The target was a DUF4258 domain-containing protein from Micrococcales: MPIEWTTSAGKHKVPREDVLYAIANATGSEELQGHPGETTTVYVGHPHGQTDRYIEVIVAVRPPATLTIFHAMPLTDLYRHLI

The starting binder was an antibody Fv, numbered here sequentially along each chain: VH: QVQLQESGPGLVKPSETLSLTCTVSGGSISTGGYLWGWIRQPPGKGLEWIGSIYYSGYPYYNPSLKSRVTISVDTSKNQFSLKMNSMTAADTAVYYCARLQVVFGNYGGGQSSVYFDYWGQGTLVTVSS VL: QSALTQPPSVSGAPGQRVAISCTGSSANIGAGYAVHWYQQLPRTAPKLLIYGNDIRASGVPDRFSGSQSGTSASLVITGLQPEDEADYFCQSNEGGGTITVFGTGTKVTVL

Modelled complex:
């Protein structure tokens, strides 16, 4: 599945490899309200091994083949329940 | 179809604690991705958000009310509750419970936002001697 | 606590267009938090009308539309109907989405 990155995904300077690691190793996730025809999910996880830091990443999936990452930053209080 | 219903006393004495319960039907409070909130409206006036909670028990409070408000969930009863200490006449209002959704994306300008998609019918709480 | 500013009242004849402004600040609408709109008919609970600036809730007629620009938002009602007589509230967020702020409310009167 091809991965697309919006400009907003880079706004907080989280390296792309850290974003992908947090998605793959998420401690929690939840579905959000998104655009019609997409499934939008927030993931919370560590940016890499051997750290106690968390990041939040928001992803939209448009079937059949598009995954878009449009938000990644240090964890905020709104998603702290997903640790 | 999710439905919410407030219950509790309609009359509270000054300095005492208000206790309200919201019963959720037509869906489970344990479904992830929603918050459950309390809003009030003094008669003839506007809406004031009191606080919200995830079913996990993680709460958020209006900073102006935080010192005297507690919101809690009871997932086994499909309910969430409001306690507000030290009630005064200024706290007389219709109290609503509601379900909140989180939205993010280009529509939200790149920030997480919440909105209230289902509301209870409201219950009037009068603070009087 | 900050509130979003709305005109206290607007009015129009049946079939006309009315617009309701919602003015925020750099801490809420101007920081990129979406604006949502609620209709409150007399003696009833508020009902979601618009979310995410411009998305109509299910069952809401297309004569209701929303928009956002800068630190402000607008709800427009075209083809005004007698049943549109109600109070209308905008709502947004601050603090990473953890704080909710409502508008001051606008009474729409159908002449």
């Amino acid at each position: 599945m091809p991965i697309e990155w919006t400009t907003s995904a880079g706004k907080h300077k989280v390296p792309r490899e850290d974003v992908l690691y947090a998605i793959a190793n998420a401690t929690g996730s939840e579905e959000l309200q998104g655009h019609p025809g997409e499934t939008t999910t927030v993931y919370v996880g560590h940016p890499h091994g051997q750290t106690d830091r968390y990041i939040e990443v928001i992803v939209a999936v448009r079937p059949p083949a598009t995954l878009t990452i449009f938000h990644a930053m240090p964890l905020t209080d709104l998603y702290r329940h997903l640790i | 179809q999710v439905q919410l219903q407030e219950s509790g006393p309609g009359l509270v004495k000054p300095s005492e604690t208000l206790s309200l319960t919201c019963t959720v039907s037509g869906g489970s409070i344990s479904t992830g991705g929603y918050l459950w909130g309390w809003i009030r409206q003094p008669p003839g006036k506007g809406l004031e958000w009191i606080g919200s909670i995830y079913y996990s028990g993680y709460p958020y409070y209006n900073p102006s009310l935080k010192s005297r408000v507690t919101i809690s969930v009871d997932t086994s009863k499909n309910q969430f509750s409001l306690k507000m200490n030290s009630m005064t006449a200024a706290d007389t209002a219709v109290y609503y419970c509601a379900r909140l959704q989180v939205v993010f994306g280009n529509y939200g300008g790149g920030q997480s936002s919440v909105y209230f998609d289902y509301w209870g019918q409201g219950t009037l709480v009068t603070v009087s001697s | 606590q900050s509130a979003l500013t709305q005109p206290p009242s607007v009015s129009g004849a049946p079939g006309q267009r009315v617009a309701i402004s919602c003015t925020g600040s750099s801490a809420n609408i101007g920081a990129g938090y979406a604006v949502h709109w609620y209709q409150q008919l007399p003696r009833t609970a508020p009902k979601l009308l618009i979310y995410g600036n411009d998305i109509r809730a299910s069952g809401v007629p297309d004569r209701f539309s929303g928009s956002q620009s800068g630190t402000s938002a607008s709800l427009v009602i075209t083809g005004l109907q007698p049943e549109d007589e109600a109070d209308y509230f905008c709502q947004s967020n601050e603090g990473g989405g953890t704080i909710t702020v409502f508008g001051t409310g606008t009474k729409v009167t159908v002449l």

The Fv lay across the target's Glu30 strand, the loop from Leu32 to His35, a strand surface bearing Ile58, Phe70 and His71, and the Asp77 to Tyr79 loop leading into helical Arg80 and His81. All structures and binding outcomes were computed rather than measured.

The first design combined heavy-chain Tyr54Thr and Gly110Ser with light-chain Tyr51Pro. Tyr54, in CDR-H2, had hydrogen-bonded to the target's Leu78 backbone and leaned on His81. Framework Tyr51 had touched target Gln33, while Gly110 had no steady partner. Relative to the start, the set was predicted to be strongly detrimental to binding. The complex could not be modelled reliably, and no single swap could be blamed.

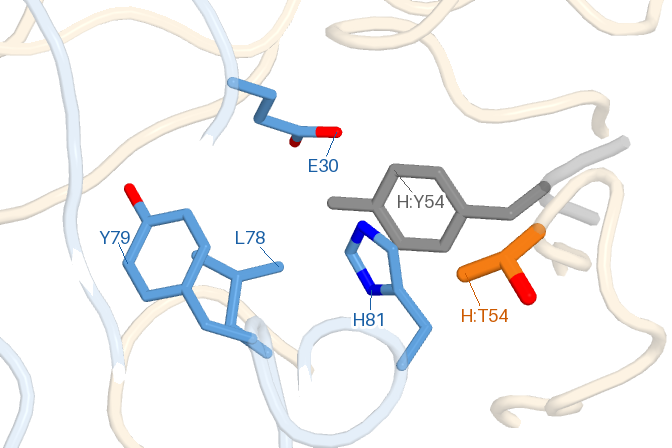
Heavy-chain Tyr54Thr near target Glu30, Leu78 and His81, with the old side chain gray, the new one orange and target residues blue. Throughout, dashed lines are the polar contacts of just the one model drawn; some don't hold up in repeat predictions, and the text doesn't count them.

Next came heavy-chain Val102Ala and Phe104Leu in CDR-H3, with light-chain Gly96Val in CDR-L3. Val102 had rested against target Leu32 and Tyr79 and paired backbones with Gln33. Phe104 had covered target Ile58, Phe70 and His71, and Gly96 had grazed Leu78. The predicted outcome for engagement was a large loss. No dependable placement emerged, possibly because two hydrophobic contacts had been trimmed at once.

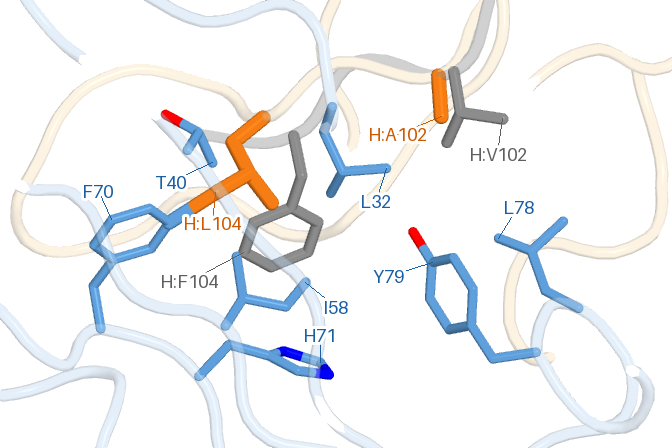
Heavy-chain Phe104Leu and Val102Ala among target Leu32, Ile58, Phe70, His71 and Tyr79.

Light-chain Tyr51Met replaced the framework ring lying against target Gln33. With this swap, modelled affinity fell. Methionine found no lasting contact, and although heavy-chain Gln101 now met Gln33, that apparently did not make up for the ring.

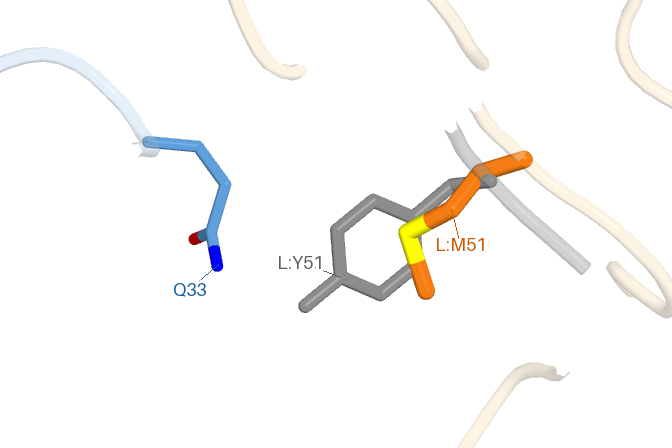
Light-chain Tyr51Met with target Gln33.

Heavy-chain Tyr58Phe and Tyr107Arg changed a CDR-H2 ring on target Arg80 and a CDR-H3 ring on target His35. Predicted binding moved upward, and this design became the incumbent, the base for further swaps. Phe58 touched both Arg80 and His81. Arg107 made backbone hydrogen bonds with target Thr6 and Ser8, formed a salt bridge with Glu38 and lay against Phe70. Its reach and charge plausibly suited that patch, though this pair alone could not apportion the credit.

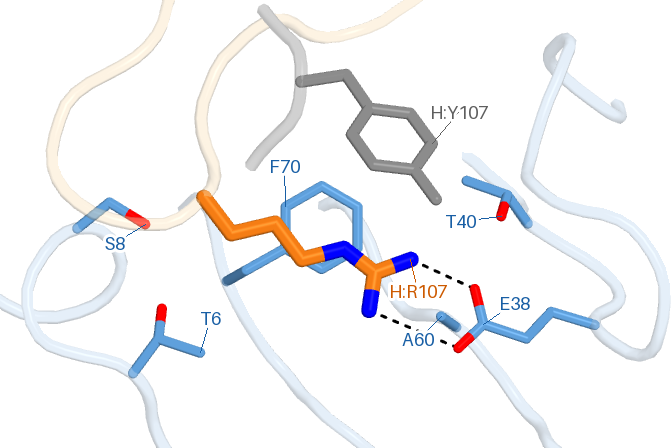
Heavy-chain Tyr107Arg near target Thr6, Ser8, Glu38 and Phe70, with the old binder laid onto the new pose.

Heavy-chain Ser112Gly and Tyr115Phe removed two CDR-H3 hydroxyls. Ser112 had touched and hydrogen-bonded to target Tyr79, and Tyr115 had leaned on Gln33. The prediction classed this mutant as strongly affinity-reducing. Its docking was too uncertain to read, so a lost hydrogen bond or a looser loop remained conjecture.

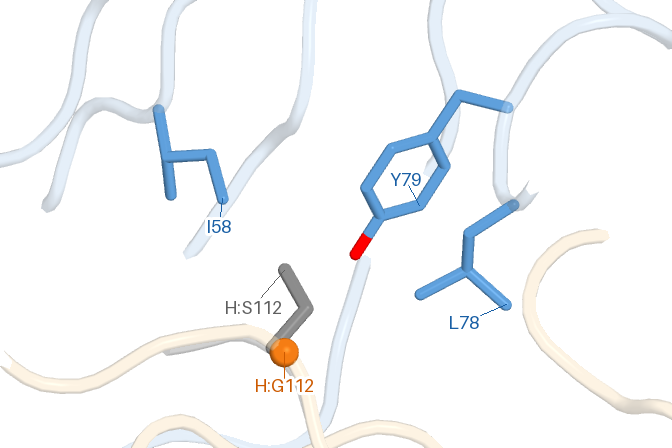
Heavy-chain Ser112Gly near target Ile58, Leu78 and Tyr79.

Light-chain Gly97Ser added a side chain where CDR-L3 had only brushed target Leu78. Relative to the incumbent, it was predicted to be detrimental to binding. Serine settled against Leu78 while light-chain Thr98 lost that contact, suggesting that even a small side chain disturbed the loop's fit.

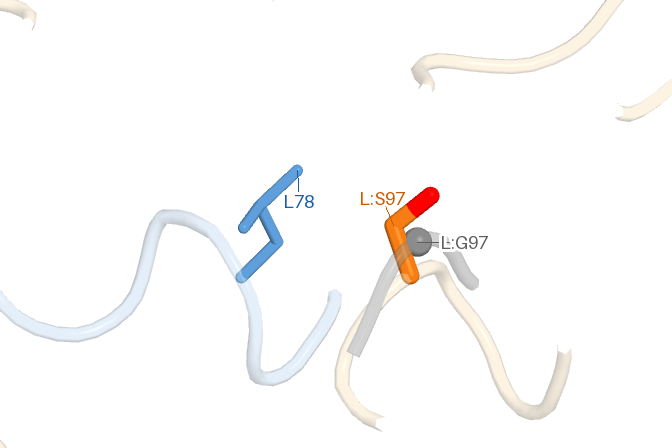
Light-chain Gly97Ser beside target Leu78.

Light-chain Tyr51Ile replaced a tyrosine that, in the incumbent, both touched and hydrogen-bonded to target Gln33. The computed outcome for engagement was a loss. Isoleucine scarcely reached Gln33, although heavy-chain Tyr115 gained a hydrogen bond to it. Like methionine, it seemed a poor substitute for a flat ring with a polar tip.

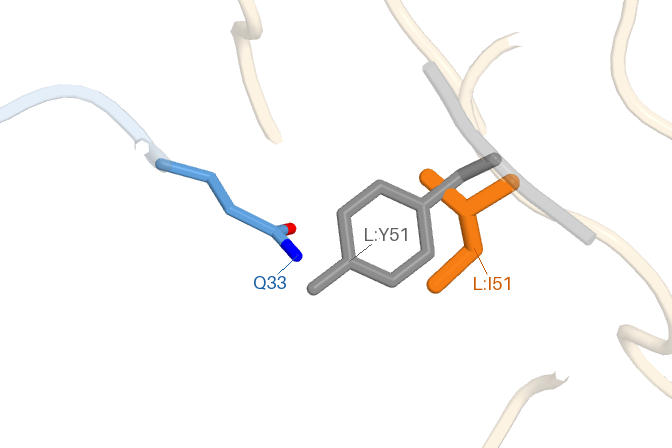
Light-chain Tyr51Ile with target Gln33.

Heavy-chain Tyr54Arg exchanged the ring that bridged the target's Leu78 backbone and His81. With it, predicted affinity rose, and the swap was carried forward. Arginine kept both contacts and added a hydrogen bond to His81 and a salt bridge with target Glu30. Its guanidinium group probably suited a spot offering several acceptors and a negative charge.

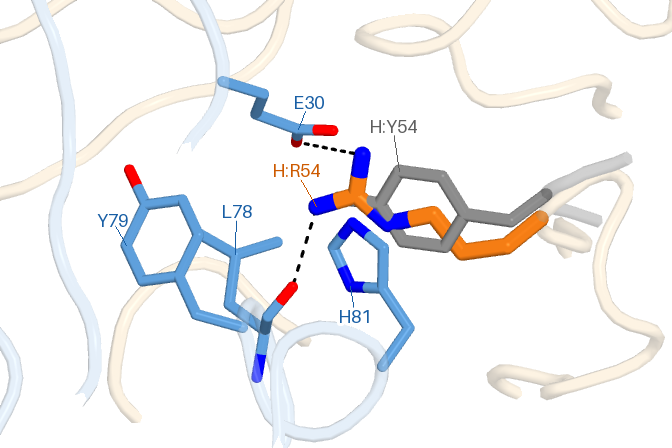
Heavy-chain Tyr54Arg among target Glu30, Leu78, Tyr79 and His81.

Heavy-chain Tyr60Phe came together with light-chain Gly97Leu. Tyr60, in CDR-H2, had lain against target Asp77 and Leu78 and hydrogen-bonded to their backbone, while Gly97 had skimmed Leu78. The direction of predicted binding was downward. Phe60 kept the packing without the hydrogen bonds. Leu97 and heavy-chain Leu35 and Val102 closed around Leu78, but light-chain Thr98 let go of Asp77. The extra hydrophobic contact apparently did not cover the cost.

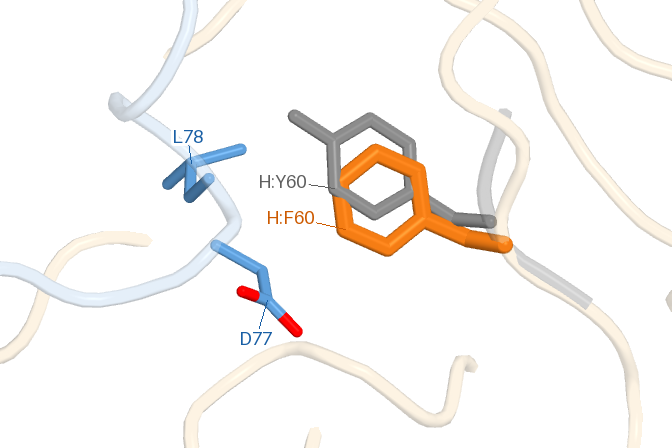
Heavy-chain Tyr60Phe beside target Asp77 and Leu78.

Heavy-chain Tyr60Phe was then made alone, removing the hydroxyl that bonded to the target's Asp77 and Leu78 backbone. The mutant was computed to be roughly affinity-neutral and was not kept. The ring still covered both residues, and elsewhere heavy-chain Arg107 came near the like charge of target Arg62. The hydroxyl thus looked dispensable, which pointed to light-chain Gly97Leu as the likelier cause of the preceding loss.

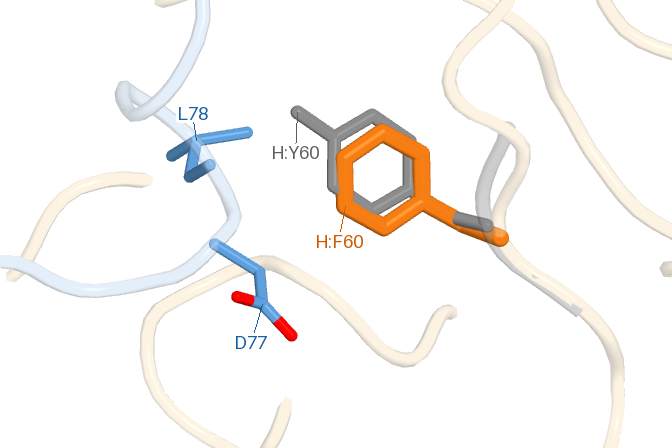
Heavy-chain Tyr60Phe with target Asp77 and Leu78.

Light-chain Gly97Ile put a branched residue at the glycine's glancing contact with target Leu78. Against the incumbent, it was predicted to be severely detrimental. Isoleucine packed against Leu78, so the contacts did not explain the drop. Taken with serine and leucine, it suggested that the loop needed glycine's small size or backbone freedom.

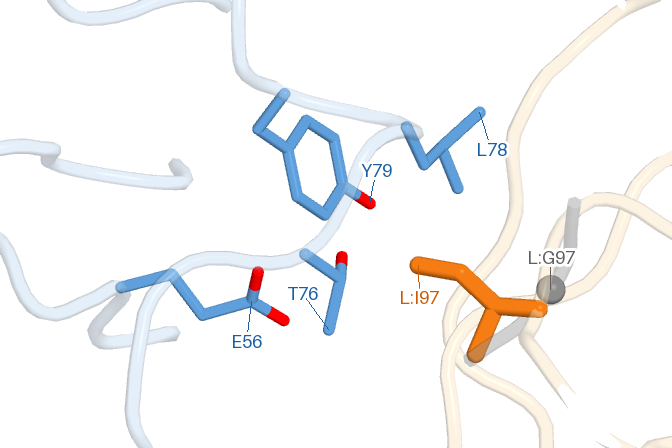
Light-chain Gly97Ile near target Glu56, Thr76, Leu78 and Tyr79.

Heavy-chain Arg107Tyr restored the starting residue where arginine had engaged target Thr6, Ser8, Glu38 and Phe70. The modelled outcome for engagement was a loss. Tyrosine returned to target His35 and gave up that network. Since heavy-chain Phe58 stayed, this supported a contribution from arginine itself to the earlier gain.

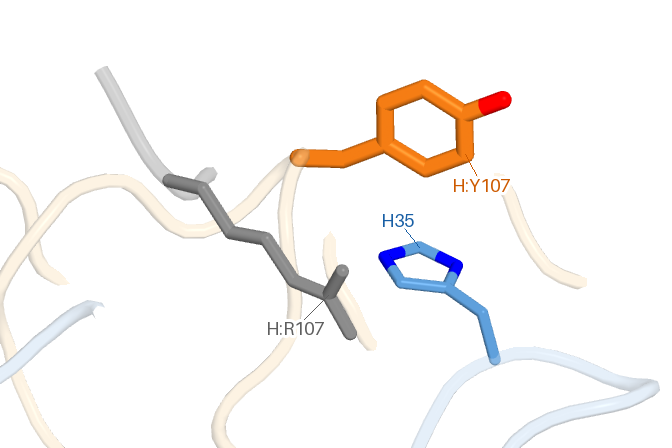
Heavy-chain Arg107Tyr near target His35, with the old binder laid onto the new pose.

Heavy-chain Arg107Leu put an aliphatic group in place of the same arginine, with its Glu38 salt bridge and Phe70 contact. With leucine, expected affinity fell. It held no steady contact with the target, so hydrophobicity alone seemed insufficient there.

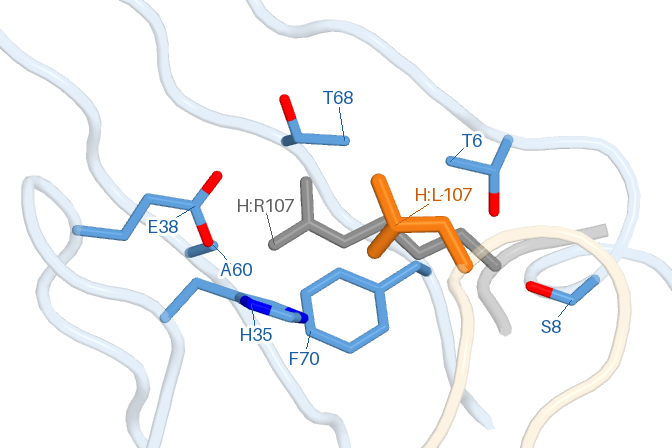
Heavy-chain Arg107Leu with target Thr6, Ser8, His35, Glu38 and Phe70.

Heavy-chain Arg107Val offered those same target partners a shorter, beta-branched residue. Computed binding went downward. Valine also found no regular partner, consistent with a need for length and positive charge.

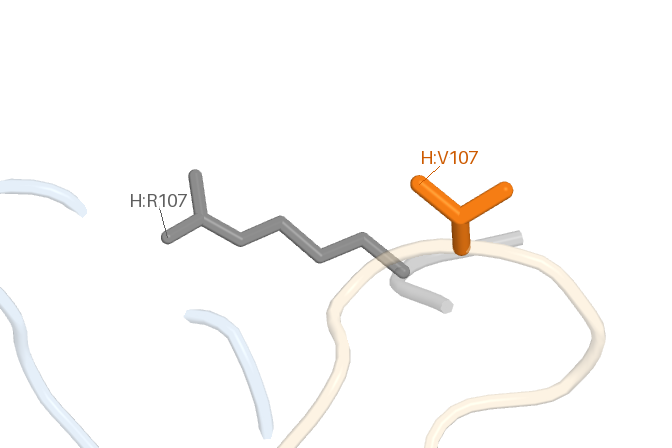
Heavy-chain Arg107Val, with the old binder laid onto the new pose and no target residue close enough to draw.

Heavy-chain Val103Tyr enlarged a CDR-H3 residue resting on target Gln33. The prediction classed it as affinity-enhancing, and it joined the incumbent. Tyrosine spanned Gln33 and Gly34, probably because a broad ring could lie along the backbone that glycine left exposed.

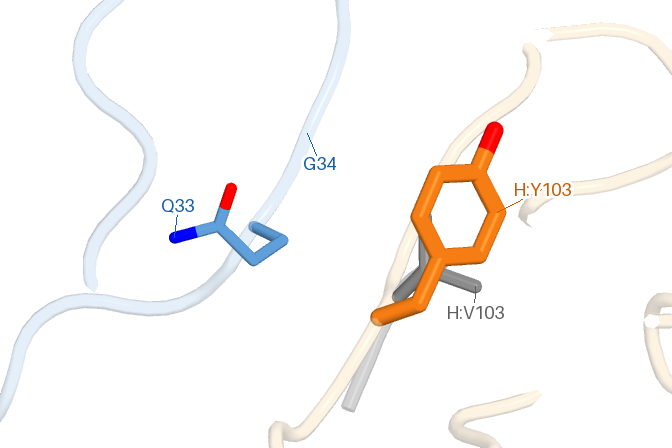
Heavy-chain Val103Tyr beside target Gln33 and Gly34.

Heavy-chain Phe104Val, Gly109Ala and Ser112Arg followed, all in CDR-H3. Phe104 had covered target Ile58, Phe70 and His71 and paired backbones with Gln33, Gly109 had grazed Ser8, and Ser112 had bonded to Tyr79. Relative to the incumbent, the trio was predicted to be highly detrimental. Val104 traded His71 for Leu32, and Ala109 stayed marginal. Arg112 formed a salt bridge with target Glu56 and reached Ile58, His71 and Leu78, but both it and heavy-chain Val102 lost Tyr79. The new charge pair apparently could not offset the rearranged packing.

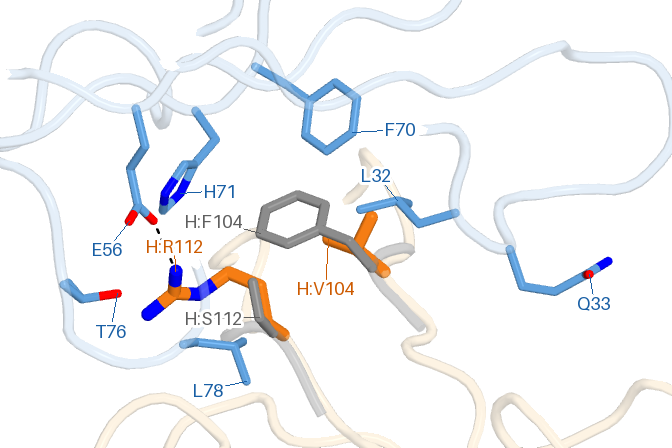
Heavy-chain Phe104Val and Ser112Arg among target Leu32, Gln33, Glu56, Phe70, His71 and Leu78.

Heavy-chain Gly32Ser in CDR-H1 and Ser56Lys in CDR-H2 were combined with light-chain Gly96Tyr. All three old residues had only brushed the target: Gly32 at Glu30, Ser56 at His81, and Gly96 at Thr76 and Leu78. The predicted outcome was an improvement, and all three swaps were kept. Ser32 hydrogen-bonded to Glu30, Tyr96 lay on target Met73 and Thr76, and heavy-chain Phe58 regained His81, while Lys56 remained peripheral. The new hydrogen bond and the added packing were both plausible contributors.

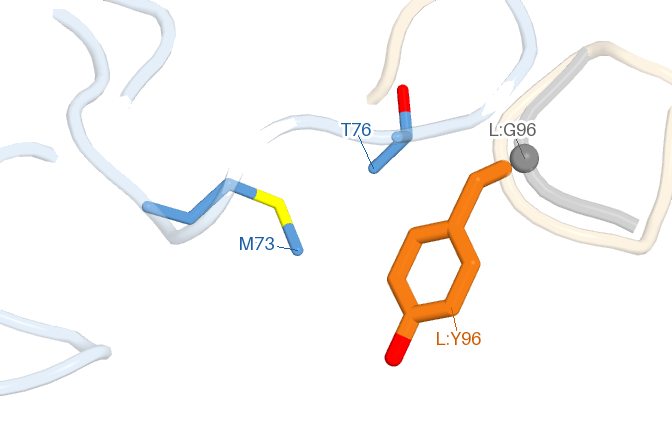
Light-chain Gly96Tyr beside target Met73 and Thr76.

Heavy-chain Ser32Thr added a methyl group to the serine bonded to target Glu30. With it, modelled affinity stayed about where it was, and serine was retained. Threonine hardly reached Glu30, suggesting that this hydrogen bond mattered little by itself.

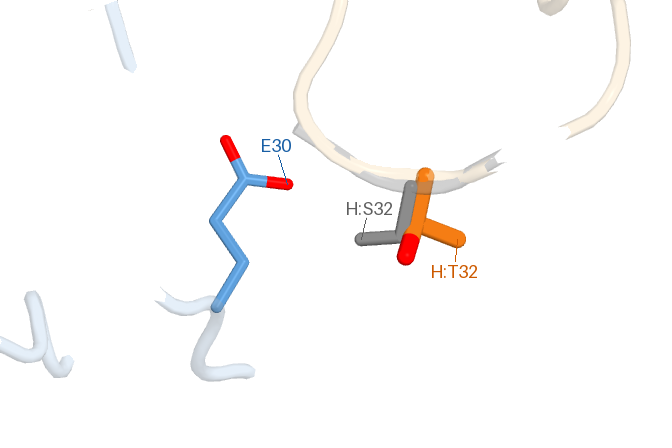
Heavy-chain Ser32Thr near target Glu30.

The best design carried heavy-chain Gly32Ser, Tyr54Arg, Ser56Lys, Tyr58Phe, Val103Tyr and Tyr107Arg with light-chain Gly96Tyr, and was predicted to bind far better than the start: VH: QVQLQESGPGLVKPSETLSLTCTVSGGSISTSGYLWGWIRQPPGKGLEWIGSIRYKGFPYYNPSLKSRVTISVDTSKNQFSLKMNSMTAADTAVYYCARLQVYFGNRGGGQSSVYFDYWGQGTLVTVSS VL: QSALTQPPSVSGAPGQRVAISCTGSSANIGAGYAVHWYQQLPRTAPKLLIYGNDIRASGVPDRFSGSQSGTSASLVITGLQPEDEADYFCQSNEGYGTITVFGTGTKVTVL

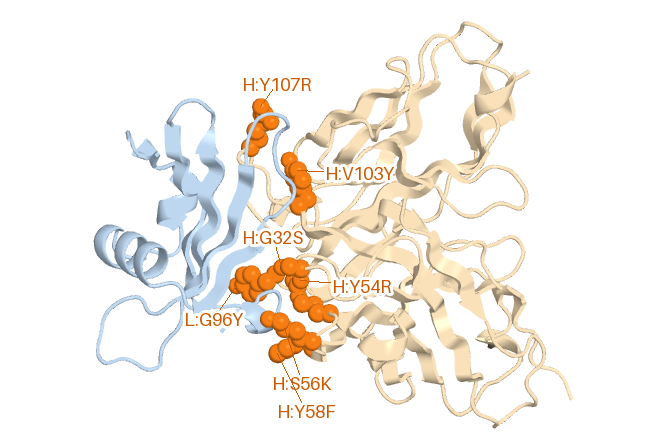
The whole final complex, with the target pale blue, the binder pale orange and side chains that differ from the start as orange spheres.

In this confidently modelled complex, heavy-chain Val102, Phe104 and Ser112 held the target surface formed by Leu32, Ile58, Phe70, His71 and Tyr79, while the CDR-H3 backbone paired with Gln33. Around that core, the predictions favored arginine at heavy-chain 54 for target Glu30, Leu78 and His81, and tyrosine at heavy-chain 103 over Gln33 and Gly34. The ring at heavy-chain 60 served Asp77 and Leu78 with or without its hydroxyl. Light-chain Tyr96 extended the interface to Met73 and Thr76, though its benefit was never isolated. Heavy-chain Arg107 and light-chain Tyr51 outperformed their tested replacements, yet neither was among the final model's steady contacts, so their roles were less certain.

The predictions disfavored aliphatic residues at those two positions, every side chain tried at light-chain Gly97, and the combinations that shrank heavy-chain Val102 or Phe104 or replaced Ser112. Added contacts tended to be favored when they left that core and the fit around target Leu78 intact.